Scientist: The target is a bacterial PqqD family protein: MQLTDTTTIPPQVMTRTVGNEMVILDLASGTYFGLDPVGARIWALMGEGRTLAEICDQMLEEYEVTREALEADALRLAGELEAQGLIRVRSDS

The starting design is an 86-residue minibinder: MEEVKPSEKLKKFIKKFKELFDIFIEAYETGEEPLSEEEVKEIIEKLKELLEELEKNPDDEYINILILDVSAFLFYVEKINYERFQ

Here is the predicted structure of the unmutated complex.
């Protein structure tokens, strides 16, 4: 997983916003996952087809955080999502 | 990210939804074995029956979320049905 990667969401993965958080249903496994507000924002920007670097660029304008911390969080979340089969990674650089 | 374990009731509803979803998506995305109008209408009826059962659980947060997902898929299937057979 690289900051230059984009992601796609498999069709059996469904999401709903609950307040400022998010609930993900993986229909393939029958499992629910929850994302906190920062994770929900990262997910939303992934769905727009942005690279993780571009997501971080946008979120630095929205959150009081260092780039290093945000990049670490985005890479960690993307890795967890990929490991669970909730996203597919596209290295189309 | 937090994993949430569904109740046994919720698991049964999810399984029913998955069965209908997989049938429709496989045929729609591959296109090699398209569903007949009768088969699509059967899926629509089963999705409506599932929604009726889900709606009997007004205080279950995860069932309420599932209602939204099933409703969205039902709308999508109904749209495809109209476009293909009308």
């Amino acid at each position: 997983m690289q900051l230059t990667d984009t992601t796609t969401i498999p069709p059996q993965v469904m999401t709903r916003t609950v307040g400022n958080e998010m609930v993900i249903l993986d229909l393939a496994s029958g499992t629910y996952f929850g994302l906190d507000p920062v994770g929900a924002r990262i997910w939303a920007l992934m769905g727009e087809g942005r690279t993780l670097a571009e997501i971080c660029d946008q979120m630095l304008e929205e959150y009081e955080v260092t780039r290093e911390a945000l990049e670490a969080d985005a890479l960690r979340l993307a890795g967890e999502l990929e490991a669970q089969g909730l996203i597919r990674v596209r290295s189309d650089s | 990210m937090e994993e949430v374990k569904p109740s046994e009731k919720l698991k049964k509803f999810i399984k029913k939804f998955k069965e209908l979803f997989d049938i429709f998506i496989e045929a729609y995305e591959t296109g090699e074995e398209p569903l007949s109008e009768e088969e699509v209408k059967e899926i629509i009826e089963k999705l409506k029956e599932l929604l009726e059962e889900l709606e009997k659980n007004p205080d279950d947060e995860y069932i309420n979320i599932l209602i939204l997902d099933v409703s969205a898929f039902l709308f999508y299937v109904e749209k495809i049905n109209y476009e293909r057979f009308q």

Where do they meet?

Colleague: Mainly on the target's strands, around M14, R16, V23, L25 and Y32, and the loop carrying L27. The binder's first and third helices cover that surface. Its N-terminal tail pairs with the backbone of target Y32 and G34, and binder M1 reaches the helix bearing target E80 and L81. Every structure and outcome here is computed, and none is measured.

Scientist: In the first trial, with M1F+V4L+I14V+K18F, is the binder predicted to become less sticky?

Colleague: Yes, much less. The starting design has M1 against target F33, L35 and L81, V4 and I14 against Y32, and K18 against L27 and A28. The variant has no reliable placement on the target, so I can't trace the loss to any one mutation.

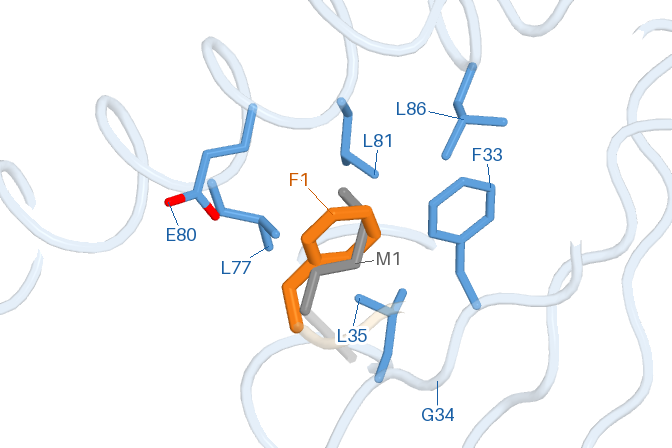
Binder M1F near target F33, L35, E80 and L81, with the old side chain gray, the new one orange and target residues blue. The close-ups each come from a single predicted structure, whose polar contacts are dashed; a bond that most other predictions lack is treated as absent in the text.

Scientist: Would E2F+P6Y+I65L+D69E be a step backward?

Colleague: Yes, predicted binding worsens greatly. Yet binder F2 adds packing on target G34 and L35, Y6 hydrogen-bonds to the backbone of G30, L65 keeps isoleucine's partners, and E69 keeps the salt bridge to R16. The contacts don't explain the drop. The starting design remains the running best.

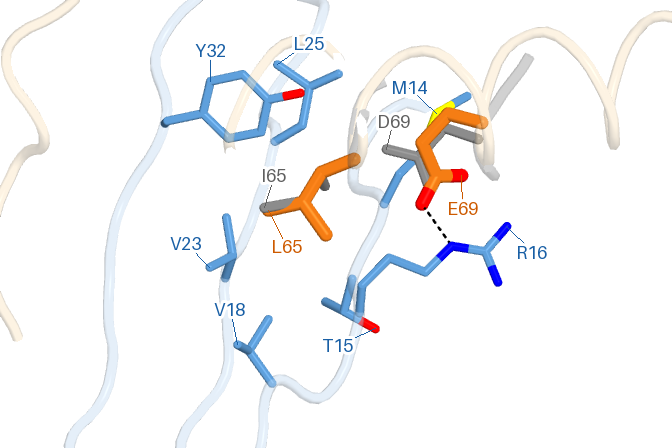
Binder I65L and D69E with target M14, R16, V18 and V23.

Scientist: Does the V4I+L68G variant hold on more tightly?

Colleague: Seemingly yes, in the prediction, and it becomes the running best. Binder I4 keeps its backbone bond to target Y32, and with an extra methyl group also reaches F33. Glycine at binder 68 gives up leucine's packing on target R16, while binder D69 goes from a salt bridge with that arginine to simple packing. Fuller burial at position 4 may help, but the two mutations aren't separated.

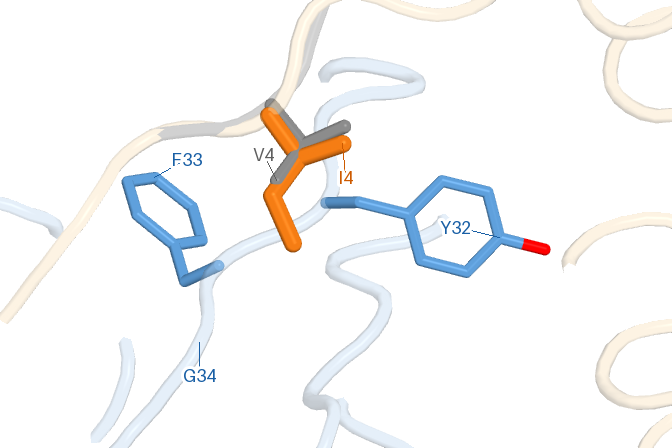
Binder V4I beside target Y32, F33 and G34.

Scientist: Any binding penalty from K46R+P58A?

Colleague: None predicted, and no bonus either. Binder position 46 is in the second helix and 58 is in a loop. Neither has a lasting target contact before or after, so neither mutation is kept.

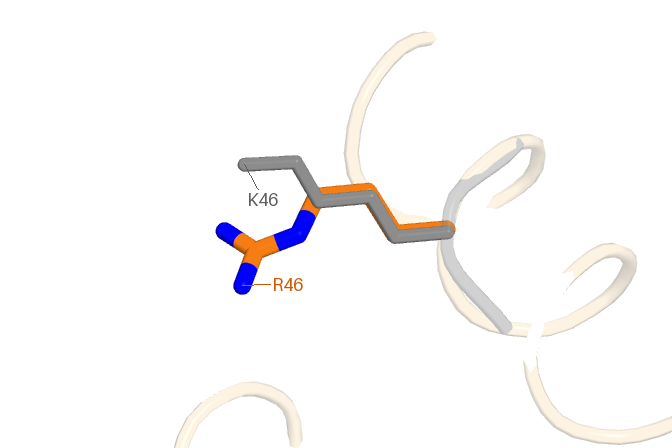
Binder K46R, with no target residue close enough to draw.

Scientist: With P6L+I25M+D69F+A72D, does the binder become less sticky?

Colleague: No, it is predicted to become stickier, and all four mutations join the running best. In the third helix, binder D69 touched target M14 and R16, whereas F69 extends to T15, L25 and Y32 as well. Binder D72 forms a salt bridge with target R16, which alanine only grazed. Binder L6 now rests on target Y32, and M25 brushes P11. A plausible reading is that a ring suits the largely nonpolar patch while the acid meets the arginine from one helical turn along, though credit belongs to the group.

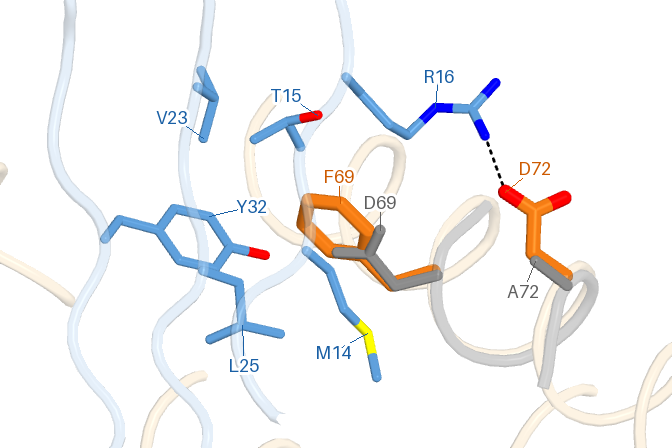
Binder D69F and A72D with target M14, T15, R16, L25 and Y32.

Scientist: Would M1A be a step backward?

Colleague: No, the prediction is more like standing still. Binder M1 lies against target F33, L35, E80, L81, Q84 and L86. Alanine keeps only the packing on F33, but its backbone hydrogen-bonds to Q84 as well as E80. Either that compensates or the long side chain contributes less than it appears to. M1 stays.

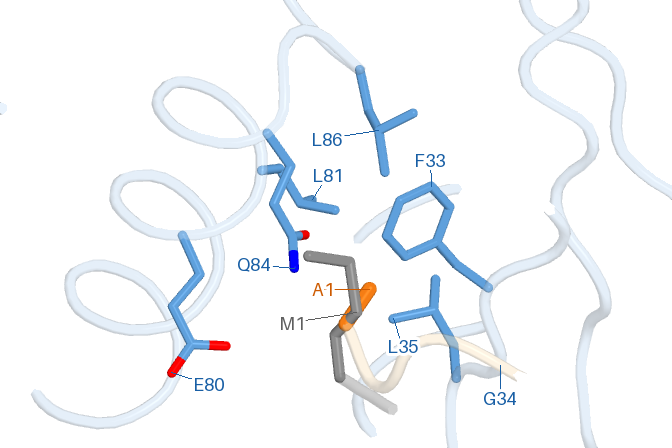
Binder M1A among target F33, L35, E80, L81, Q84 and L86.

Scientist: Does the E3L+L10F variant hold on more tightly?

Colleague: Seemingly not; its predicted grip loosens sharply, and the binder shifts on the target. Binder E3 lay on target T31 and F33, but L3 occupies the L35, L81 and L86 patch, and binder M1 moves toward target V38 and I42. Binder F10 loses leucine's contact with target Y32. A greasy residue at 3 may compete for the pocket of M1, or the larger ring at 10 may not fit. Both mutations are dropped.

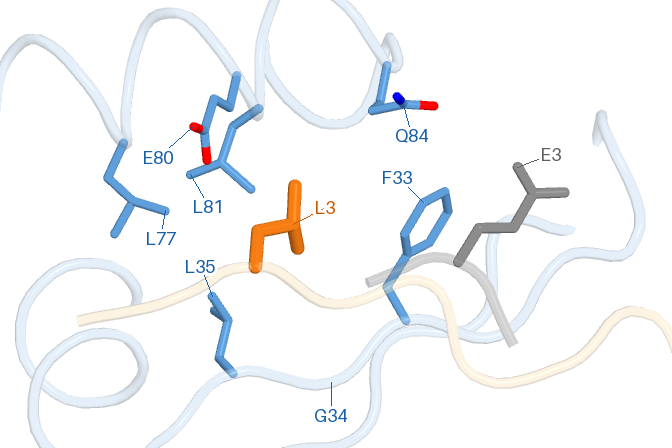
Binder E3L near target F33, L35, E80 and L81, with the old binder laid onto the new pose.

Scientist: Any binding penalty from E29V?

Colleague: None in the prediction, nor any bonus. Binder E29, in the first helix, only skims target P11, and valine makes no stable contact. This rim position seems to matter little, and the running best is unchanged.

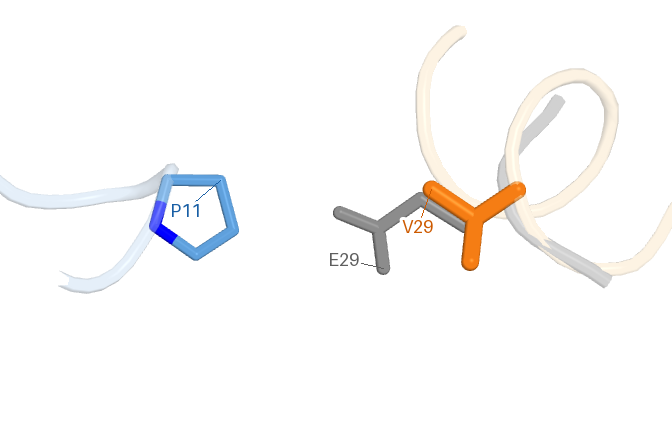
Binder E29V near target P11.

Scientist: With L66Q, does the binder become less sticky?

Colleague: No, stickier by prediction, so Q66 enters the running best. Binder L66, in the third helix, hydrogen-bonded to target Y32 through its backbone, whereas glutamine uses its side chain. Binder F69 also gains target V23. Some contacts go: binder Y62's backbone bond to Y32, binder I14's packing on L25 and binder F21's on M14. I infer that an amide is a better neighbor for the tyrosine's hydroxyl than a nonpolar side chain is.

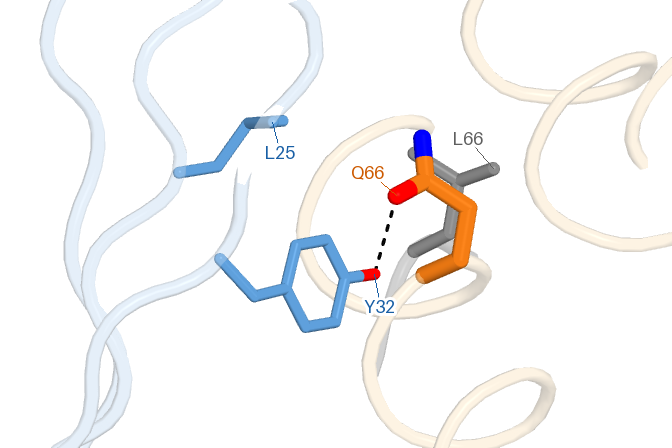
Binder L66Q with target L25 and Y32.

Scientist: Would E2D+F17V+E29D+F69N be a step backward?

Colleague: Yes, a large one in predicted binding. Binder V17 keeps target L27 but loses M14 and L25. Binder N69 keeps target M14 and R16 but loses T15, V23, L25 and Y32. Binder D2 retains the backbone pairing, and D29 sits clear of the target. Removing both rings from the nonpolar center is the likeliest cause, though this trial can't apportion it.

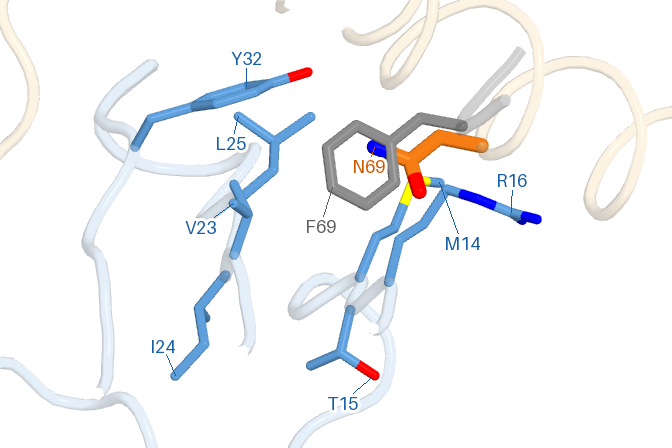
Binder F69N with target M14, R16, V23, L25 and Y32.

Scientist: Does the I65V variant hold on more tightly?

Colleague: Seemingly not; its modelled grip stays similar. Binder I65, in the third helix, touches target V18 and V23, while valine touches V23 and Y32. Either branched, nonpolar side chain appears adequate, and I65 stays.

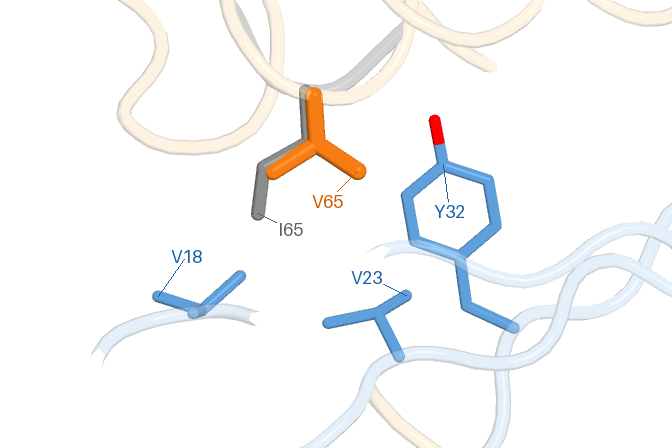
Binder I65V with target V18, V23 and Y32.

Scientist: Any binding penalty from E2P+I14L?

Colleague: Yes, a heavy predicted penalty. Binder P2 still makes a backbone bond with target G34, and binder L14 keeps G30 and Y32 while adding L25, so the contacts offer no explanation. Proline might constrain the tail, or leucine's different branching might sit badly in the first helix's interface. Neither is carried forward.

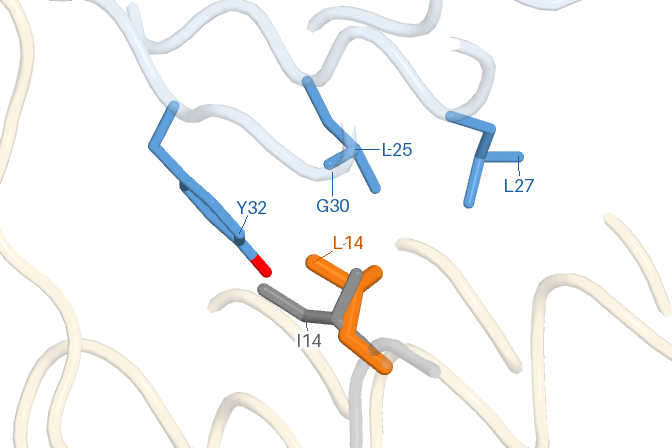
Binder I14L with target L25, L27, G30 and Y32.

Scientist: With F69R, does the binder become less sticky?

Colleague: Yes, far less in the prediction. Binder F69 spans the target's strands from M14 and R16 to V23, L25 and Y32, and with arginine no dependable bound arrangement emerges. This single mutation shows how sensitive the position is. Presumably a positive charge is unwelcome on nonpolar side chains and next to target R16.

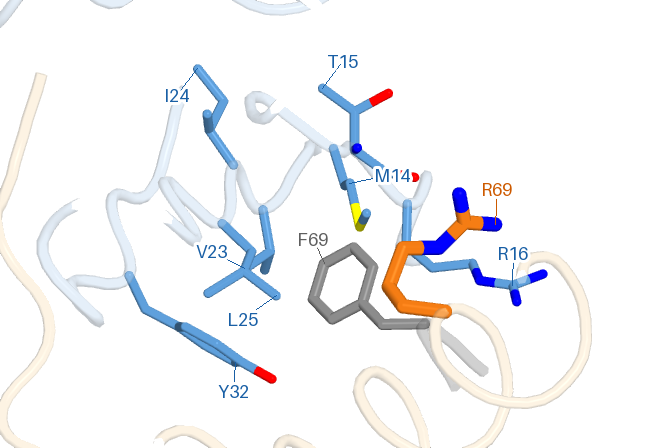
Binder F69R with target M14, R16, V23, L25 and Y32.

Scientist: Would Y62R be a step backward?

Colleague: No, predicted binding more or less stands still. Binder Y62, in the third helix, leans on target Y32. Arginine hardly reaches it, but binder I65 picks up that contact, which may cover the loss. The running best keeps Y62.

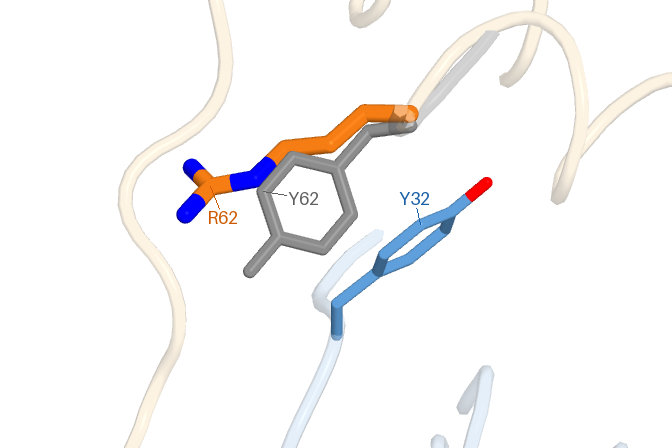
Binder Y62R beside target Y32.

Scientist: Does the M1H variant hold on more tightly?

Colleague: Seemingly not; its computed grip loosens. Histidine still packs against target F33, L35, E80 and L81, and bonds to E80 through its side chain where methionine used its backbone. It loses target Q84 and L86. Since alanine also gives up that packing without harm, I suspect the rigid, polar ring is itself a poor fit for this mostly nonpolar pocket.

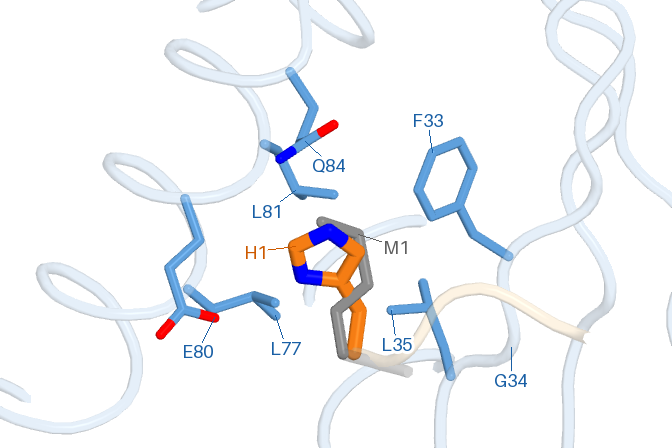
Binder M1H among target F33, L35, E80, L81 and Q84.

Scientist: Any binding penalty from E2R+I4V+Q66L+Y76E?

Colleague: Yes, a penalty is predicted. Binder V4 loses isoleucine's reach to target V23, and L66 trades the side-chain bond to Y32 for a backbone one. Binder R2 keeps its pairing with target G34, and position 76 stays off the interface. Undoing L66Q, which helped on its own, probably accounts for some of the loss, and the other mutations may contribute.

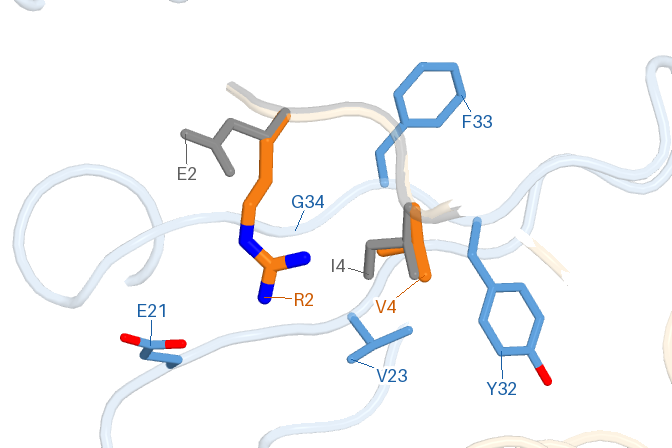
Binder I4V and E2R with target E21, V23, Y32, F33 and G34.

Scientist: With E2S+F69I, does the binder become less sticky?

Colleague: Yes, it is expected to be less sticky. Binder S2 preserves the backbone bond to target G34. Binder I69 still covers target M14, R16 and L25 but misses T15, V23 and Y32, and binder L10 comes away from Y32 too. This suggests that position 69 needs breadth as well as a nonpolar character, although serine's share is unknown.

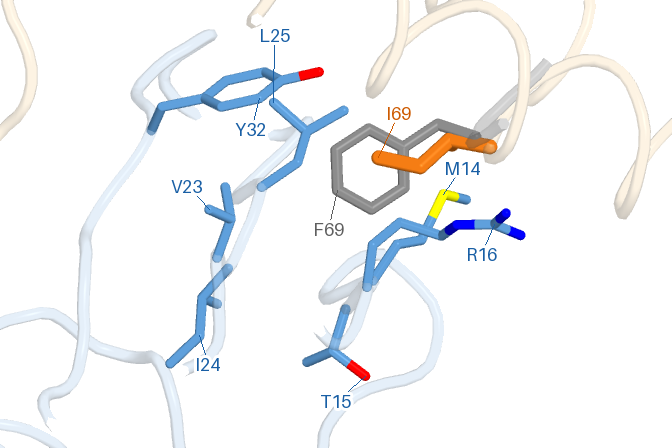
Binder F69I with target M14, R16, V23, L25 and Y32.

Scientist: Would F17I be a step backward?

Colleague: Yes, modelled binding worsens a great deal. Binder F17 reaches from the first helix to target M14, L25 and L27. Isoleucine touches only L27, and binder K18 loses its packing on that residue. As with valine earlier, a shorter branched side chain apparently can't fill the ring's space, and here the mutation acts alone.

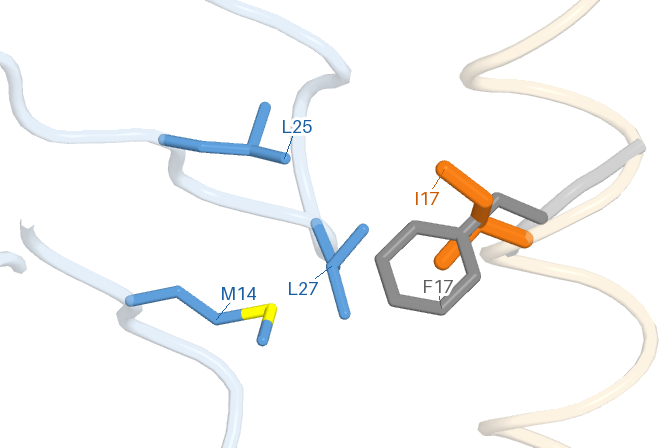
Binder F17I with target M14, L25 and L27.

Scientist: So which design comes out best?

Colleague: The one carrying V4I+P6L+I25M+L66Q+L68G+D69F+A72D. It is predicted to bind far better than the starting design, with a confidently modelled interface.

Its sequence is: MEEIKLSEKLKKFIKKFKELFDIFMEAYETGEEPLSEEEVKEIIEKLKELLEELEKNPDDEYINIQIGFVSDFLFYVEKINYERFQ

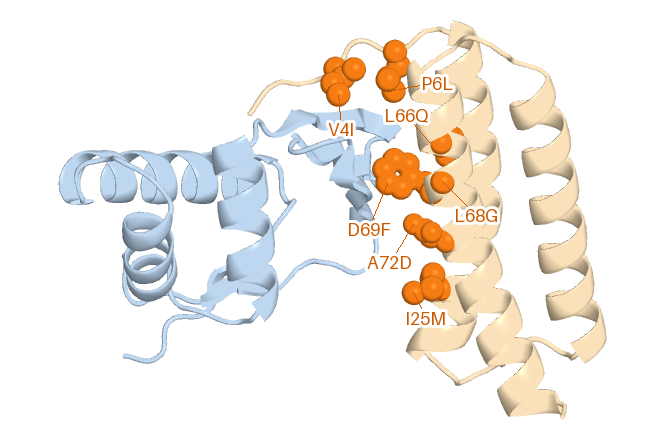
The whole final complex, with the target pale blue, the binder pale orange and side chains that differ from the start as orange spheres.

Scientist: What does this target want from a binder?

Colleague: The predictions favor phenylalanines at binder 17 and 69, covering the nonpolar surface around target M14 and L25. They also favor glutamine at binder 66, hydrogen-bonding to target Y32, with binder L6, L10 and I14 packed around that tyrosine. The tail pairs by its backbone with target Y32 and G34. Isoleucine at binder 4, glycine at 68 and an aspartate at 72 facing target R16 all belong to the favored design, though each arrived alongside other mutations.

There is predicted latitude at binder 29 and 62, at 46 and 58 away from the interface, for valine at 65 and for alanine at 1. The predictions argue against smaller side chains at 17 or 69, a positive charge at 69 and histidine at 1. They also caution against choosing by contacts alone, since several variants gain contacts and are still expected to bind much worse.